# A Helical Minibinder Against an Archaeal DNA Methyltransferase

How can two helices cover a surface that mixes positive charges, exposed backbone and small hydrophobic patches? That was the chemical problem at this site on an archaeal methylated-DNA--protein-cysteine methyltransferase.

Target sequence: MTKIKDELFKLLTKIPKGKVTTYKSLAEKLKTSPRAVGRMLNTNTKLVIIPCHRVINNNGLIGGYKNGAPKKKALLRKEGVIFDKHLVSKNCIYKFL

Starting minibinder, 90 residues: PLNIDPKNMSESDIAKLRAAVAEAQRLADEGRYEESEDVLEEIMNSIFDFFQYMDEYASEEEKKEKAPLMKAAKSIAHDALDIAEAIFNQ

Folding the sequences together gives this model.
């Protein structure tokens, strides 16, 4: 659990400001499930610089955030992420190599 | 509690979610923002559970069969997020 959580956070640090990834993409990289990724992100509330807010649903919807989806949206918009209502623009999706 | 099983999402579950959105809107209209946000969180958790189930387990055949439910759930999520955003901007 600690090793996969460390790998998750390493992957998150690769996502630049203005980009997001999906629970599905992280789960595929880590060989785990999107729900397990969501749980690991939810338990990481005391964050330094880990960009947990840069993870969205595979269908483009913003997803959950500890302090509410509107705060997550505001943070992502400040970083340069483009929204159509509650959907993140496909051009803002970061693809891992 | 909505008690929605993501692998068995049905039209009656969609109806429950729509009713919950209406309840969240009524609470927000009455200025009962914390109660509205609690209902909205339950709605969003149920919908995101369904999306993540479909992402993890659904075959292409199941995705085709459940496309109307996915579309409805996505529409409901948009409505719920609109309410949440309106509360946030108060």
């Amino acid at each position: 659990m600690t090793k996969i959580k460390d790998e998750l956070f390493k992957l998150l640090t690769k996502i630049p400001k203005g980009k997001v990834t999906t629970y599905k993409s992280l789960a595929e990289k880590l060989k785990t499930s999107p729900r397990a990724v969501g749980r690991m992100l939810n338990t990481n509330t005391k964050l330094v610089i880990i960009p947990c807010h840069r993870v969205i649903n595979n269908n483009g919807l913003i997803g959950g955030y500890k302090n509410g989806a509107p705060k997550k949206k505001a943070l992502l918009r400040k970083e340069g992420v483009i929204f159509d209502k509650h959907l993140v623009s496909k051009n803002c999706i970061y693809k891992f190599l | 509690p909505l008690n929605i099983d993501p692998k068995n999402m049905s039209e009656s579950d969609i109806a429950k979610l729509r009713a919950a959105v209406a309840e969240a809107q009524r609470l927000a209209d009455e200025g009962r923002y914390e109660e509205s946000e609690d209902v909205l969180e339950e709605i969003m958790n149920s919908i995101f559970d369904f999306f993540q189930y479909m992402d993890e387990y659904a075959s292409e055949e199941e995705k085709k069969e459940k496309a109307p439910l996915m579309k409805a759930a996505k529409s409901i999520a948009h409505d719920a997020l609109d309410i949440a955003e309106a509360i946030f901007n108060q």

All structures and binding effects described here were predicted by computation, not measured in a laboratory.

The binder met the target through its second and third helices. Each trial replaced binder residues in the current lead, initially the starting design, and was compared with that lead.

## The ends of the helix 3 contact and the glycine loop

Trial 1 put leucine in place of Lys74, which touched target Leu87, and valine in place of Phe88, which rested on target Pro70 and Lys71. The modelled interaction became much weaker, with no reliable placement of the binder. Valine may have been too short, but either replacement could have been responsible.

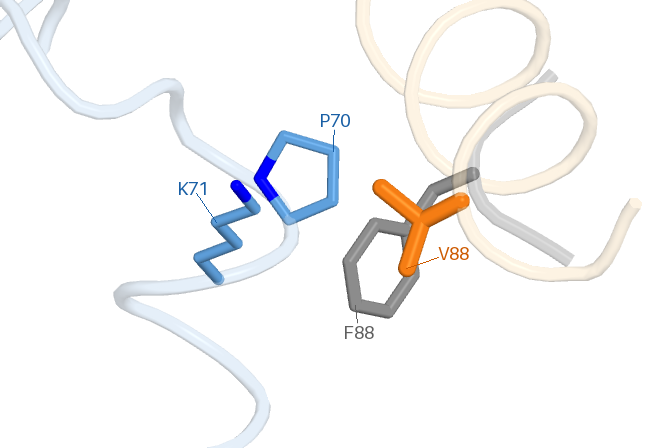
Valine (orange) in place of Phe88 (gray), beside target Pro70 and Lys71 (blue). In every panel, a dashed line is a polar contact in that particular model; a bond that most other predictions lack is treated as absent in the text.

Trial 2 tested aspartate in place of Phe48, whose ring covered target Asn57, Leu61, Gly63 and Gly64. The modelled interaction was essentially unchanged, and the replacement was not kept. Aspartate hydrogen-bonded to Asn57 and the Gly64 backbone, so polar bonds apparently compensated for the lost packing.

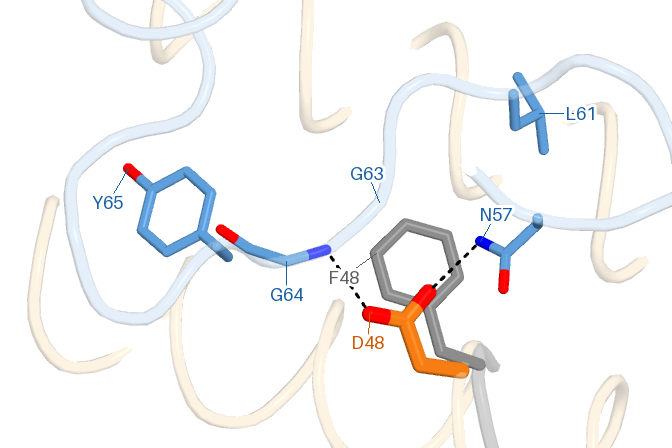
Aspartate in place of Phe48, near target Asn57, Leu61, Gly63 and Gly64.

Trial 3 put alanine in place of Phe48, against the same loop. This weakened the modelled interaction and left the binding geometry uncertain. A methyl group probably supplied neither the ring's packing nor aspartate's hydrogen bonds.

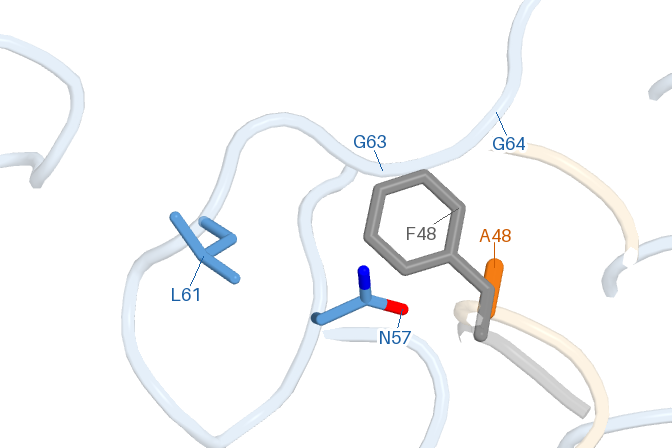
Alanine in place of Phe48, near target Asn57, Leu61, Gly63 and Gly64.

## Salt bridges and neighbouring side chains

Trial 4 introduced tryptophan in place of Glu85, the salt-bridge partner of target Lys73. A much weaker modelled interaction followed, without a dependable pose. Lost charge pairing, perhaps compounded by bulk, was the likely cause.

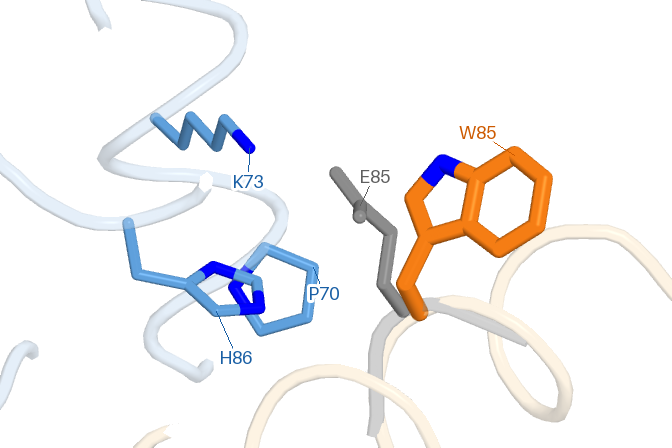
Tryptophan in place of Glu85, overlaid on the earlier pose with target Pro70, Lys73 and His86.

Trial 5 used methionine in place of Phe51, which lay against target Asn59 and Leu61. The modelled interaction weakened, and new contacts could not be assigned. A flexible chain may have covered this patch less well than a flat ring.

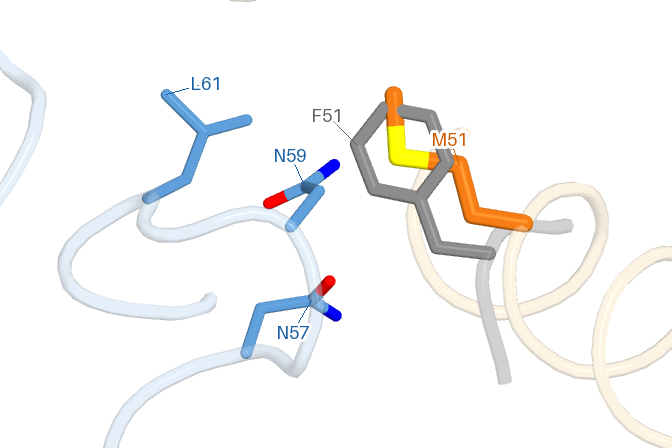
Methionine in place of Phe51, beside target Asn57, Asn59 and Leu61.

Trial 6 combined asparagine in place of Asp49, salt-bridged to target Arg35, with arginine in place of Lys74, next to target Leu87. The modelled interaction came out weaker. Asparagine only grazed Arg35, arginine scarcely reached target Asn59, and binder Asp55 lost its contacts. Losing the salt bridge plausibly contributed.

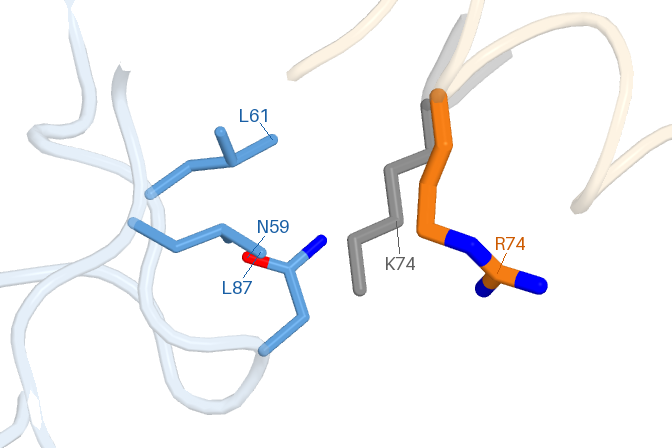
Arginine in place of Lys74, near target Asn59, Leu61 and Leu87.

Trial 7 put lysine in place of both Phe48, on the target's glycine loop, and Glu85, paired with target Lys73. The result was a weaker modelled interaction and no trustworthy pose. This lysine-rich site may have repelled the added positive charges.

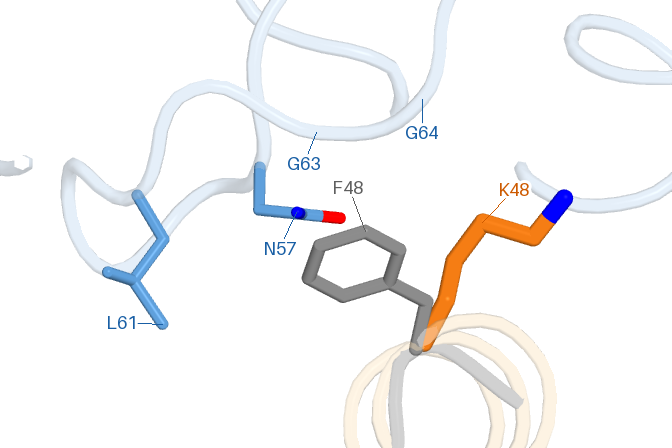
Lysine in place of Phe48, overlaid on the earlier pose with target Asn57, Leu61, Gly63 and Gly64.

Trial 8 set leucine in place of Asp49 and serine in place of Glu85, the partners of target Arg35 and Lys73. The modelled interaction weakened greatly, leaving the complex poorly defined. Removing two acids probably cost electrostatic attraction, though their shares could not be separated.

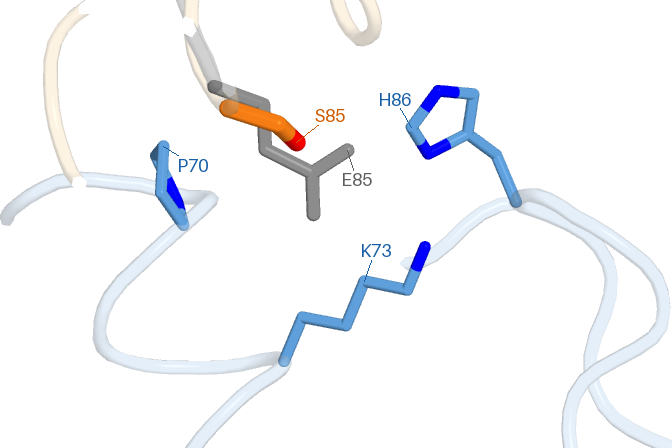
Serine in place of Glu85, beside target Pro70, Lys73 and His86.

## The leucine patch and the polar surroundings

Trial 9 tested phenylalanine in place of His78, which sat against target Leu61, His86 and Leu87. The modelled interaction grew stronger, and this variant became the current lead. The new ring kept those neighbours and added target Lys85, although a few contacts elsewhere were lost. A less polar ring probably suited the two leucines better.

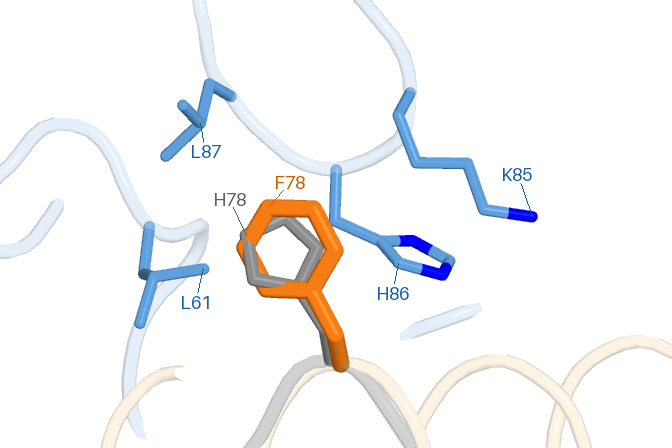
Phenylalanine in place of His78, among target Leu61, Lys85, His86 and Leu87.

Trial 10 put arginine in place of Glu56, which touched target Ser33 and Pro34. The modelled interaction was far weaker, and no convincing arrangement emerged. A longer, positive side chain may have been unwelcome so near target Arg35.

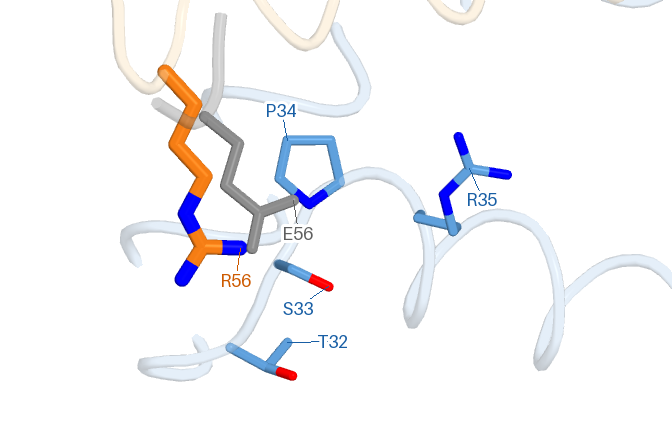
Arginine in place of Glu56, near target Ser33, Pro34 and Arg35.

Trial 11 paired glutamate in place of Phe48, then touching target Asn57, Gly63 and Gly64, with asparagine in place of Leu81, against target His86. Together they made the modelled interaction much weaker and the pose unreliable. Glutamate may have been too long to bond as aspartate had, or leucine's nonpolar surface may have been missed.

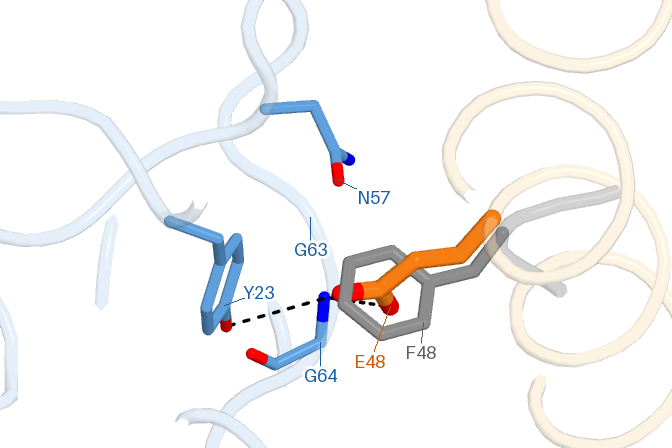
Glutamate in place of Phe48, near target Tyr23, Asn57, Gly63 and Gly64.

Trial 12 introduced glutamate in place of Asp55, which touched target Lys24, and serine in place of Asp82, which bonded to target Lys85 and His86. The modelled interaction weakened sharply. Yet glutamate gained a salt bridge to Lys24 and a hydrogen bond to target Asn58, while serine kept a hydrogen bond to His86 but lost the Lys85 salt bridge. These contacts did not explain so large a decline.

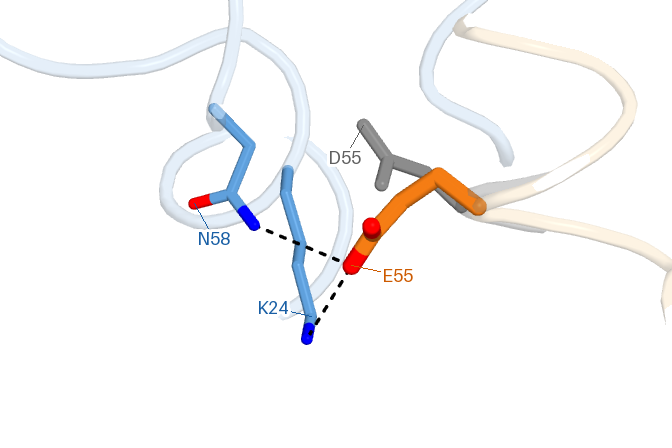
Glutamate in place of Asp55, beside target Lys24 and Asn58.

Trial 13 used asparagine in place of Leu81, against target His86, and valine in place of Glu85, which contacted target Pro70, Lys73 and His86. The modelled interaction became far weaker, with no dependable contacts to inspect. Losing both hydrophobic packing and a charge pair was a plausible cause.

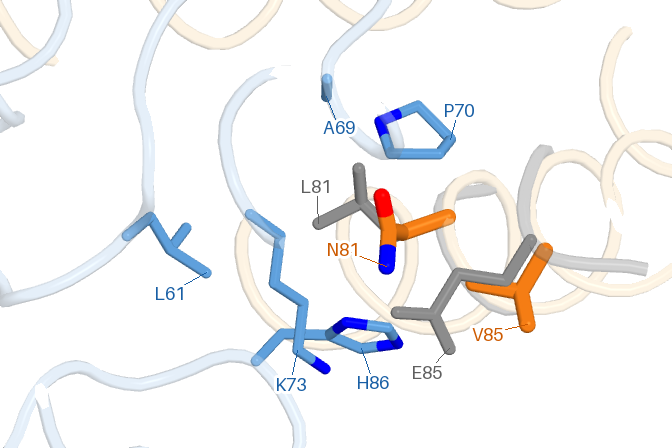
Asparagine in place of Leu81 and valine in place of Glu85, overlaid on the earlier pose with target Leu61, Pro70, Lys73 and His86.

Trial 14 tested only arginine in place of Glu85, opposite target Lys73. This greatly weakened the modelled interaction, and the binder's position was unresolved. Attraction had probably turned into repulsion, and every variant lacking this glutamate had fared poorly.

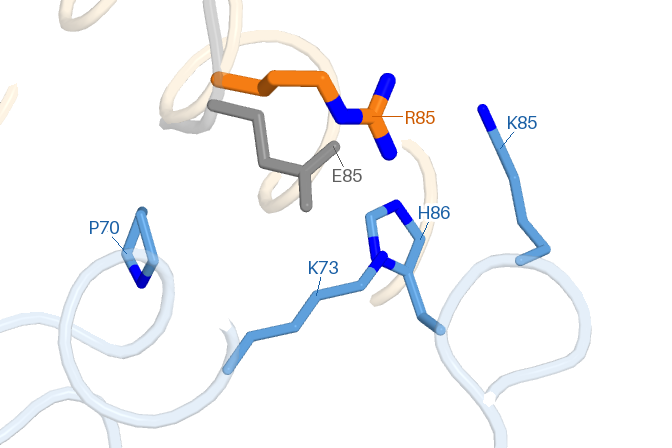
Arginine in place of Glu85, overlaid on the earlier pose with target Pro70, Lys73, Lys85 and His86.

## Helix 2 and the target's central loop

Trial 15 put tyrosine in place of Leu40, which touched target Tyr65, and serine in place of Gln52, which lay on target Pro34 and Arg35. The modelled interaction got weaker. Tyrosine merely brushed target Ala69, and serine hardly reached glutamine's former partners, suggesting looser packing at both positions.

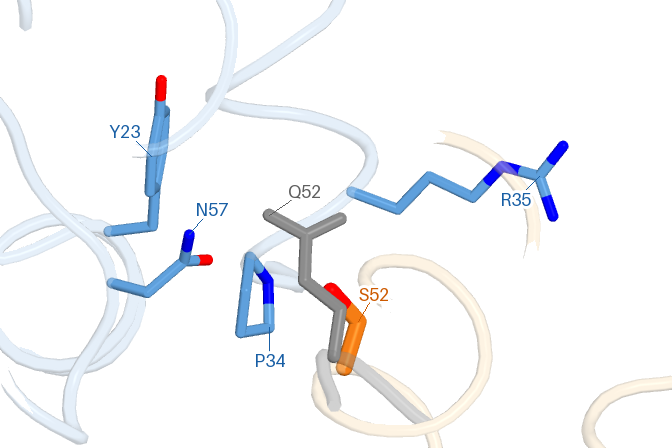
Serine in place of Gln52, near target Tyr23, Pro34, Arg35 and Asn57.

Trial 16 combined aspartate in place of Phe48, on the target's glycine loop, with methionine in place of Lys74, against target Leu87. The modelled interaction strengthened, and both replacements joined Phe78 in the current lead. Aspartate hydrogen-bonded to target Asn57 and the Gly64 backbone, while methionine spanned target Asn59, Leu61 and Leu87. Binder Asp49 gained a salt bridge to target Arg35, as binder Asp82 lost its bridge to target Lys85.

Aspartate alone had made little difference earlier, so methionine's broader nonpolar packing may have helped. However, methionine was never tested alone, and the replacements could have acted together.

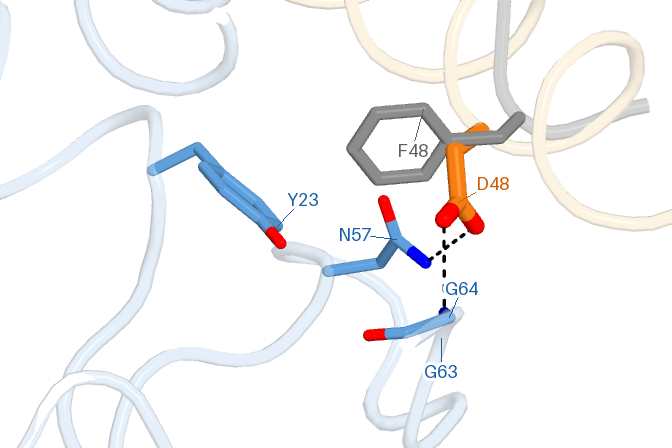
Aspartate in place of Phe48, near target Tyr23, Asn57, Gly63 and Gly64.

Trial 17 isolated glutamate in place of Asp55, which touched target Lys24 and Asn58. A weaker modelled interaction resulted. Glutamate hydrogen-bonded to the Asn58 backbone but left Lys24, and binder Phe51 and Met74 lost some packing. The extra methylene may have disturbed the neighbouring fit, and perhaps contributed in trial 12 too.

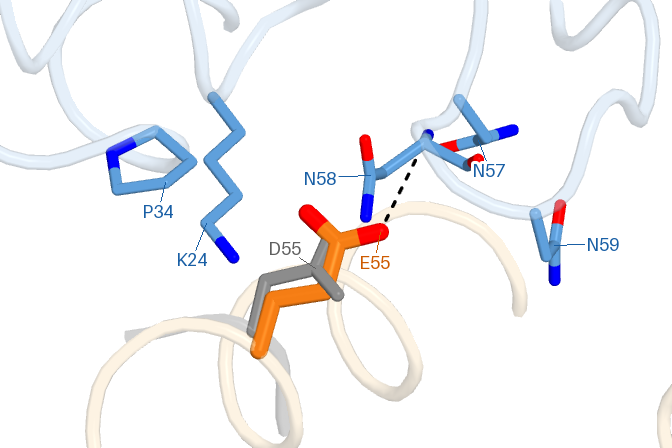
Glutamate in place of Asp55, near target Lys24, Asn58 and Asn59.

Trial 18 set tyrosine in place of Asp48, bonded to target Asn57 and Gly64, and glutamate in place of Ala84, against target Pro70. The modelled interaction turned weaker. Tyrosine lay along the loop and bonded to the target's Gly63 backbone, and glutamate still touched Pro70, but binder Met44, Phe51 and Gln52 lost contacts. Added bulk at either position may have shifted helix 2.

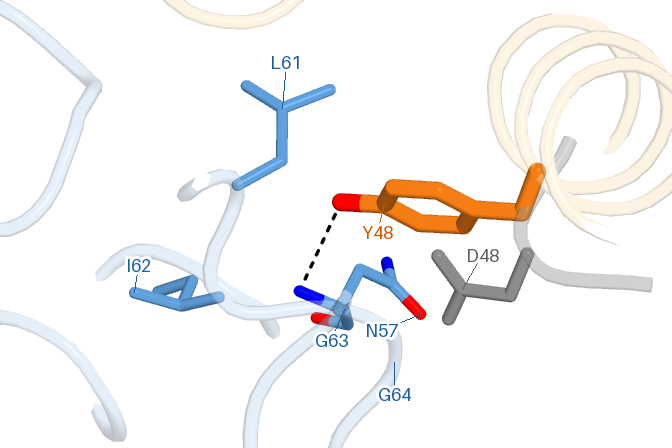
Tyrosine in place of Asp48, near target Asn57, Leu61, Gly63 and Gly64.

## The whole interface

The best design came from trial 16 and carried Asp48, Met74 and Phe78. Its modelled interaction was much stronger than that of the starting design, and its interface was confidently predicted.

Final sequence: PLNIDPKNMSESDIAKLRAAVAEAQRLADEGRYEESEDVLEEIMNSIDDFFQYMDEYASEEEKKEKAPLMKAAMSIAFDALDIAEAIFNQ

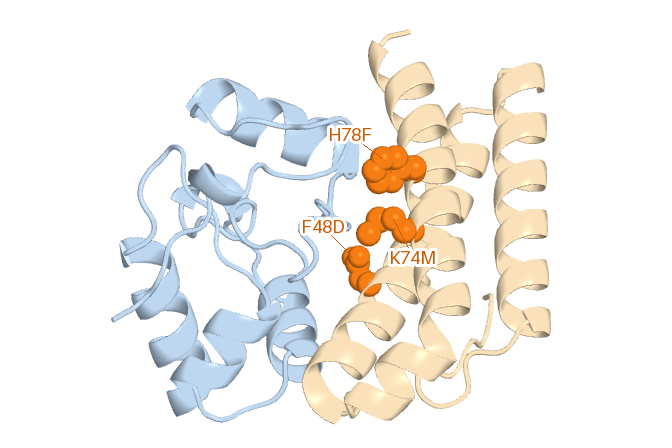
The final complex, with the target pale blue, the binder pale orange and the replaced side chains as orange spheres.

The predictions favored nonpolar side chains around target Leu61 and Leu87, supplied by binder Phe51, Met74 and Phe78. At binder position 48, the glycine loop accepted either phenylalanine's packing or aspartate's hydrogen bonds, whereas alanine fell short. Binder Gln52, Leu81 and Phe88 seemed worth keeping, although they were changed only in paired trials.

Around this core, the predictions favored acids on the binder: above all Glu85 opposite target Lys73, along with Glu56, the short Asp55 and, less certainly, Asp49 and Asp82. They disfavored removing or reversing these charges and lengthening the side chain at position 55, even when that added a hydrogen bond.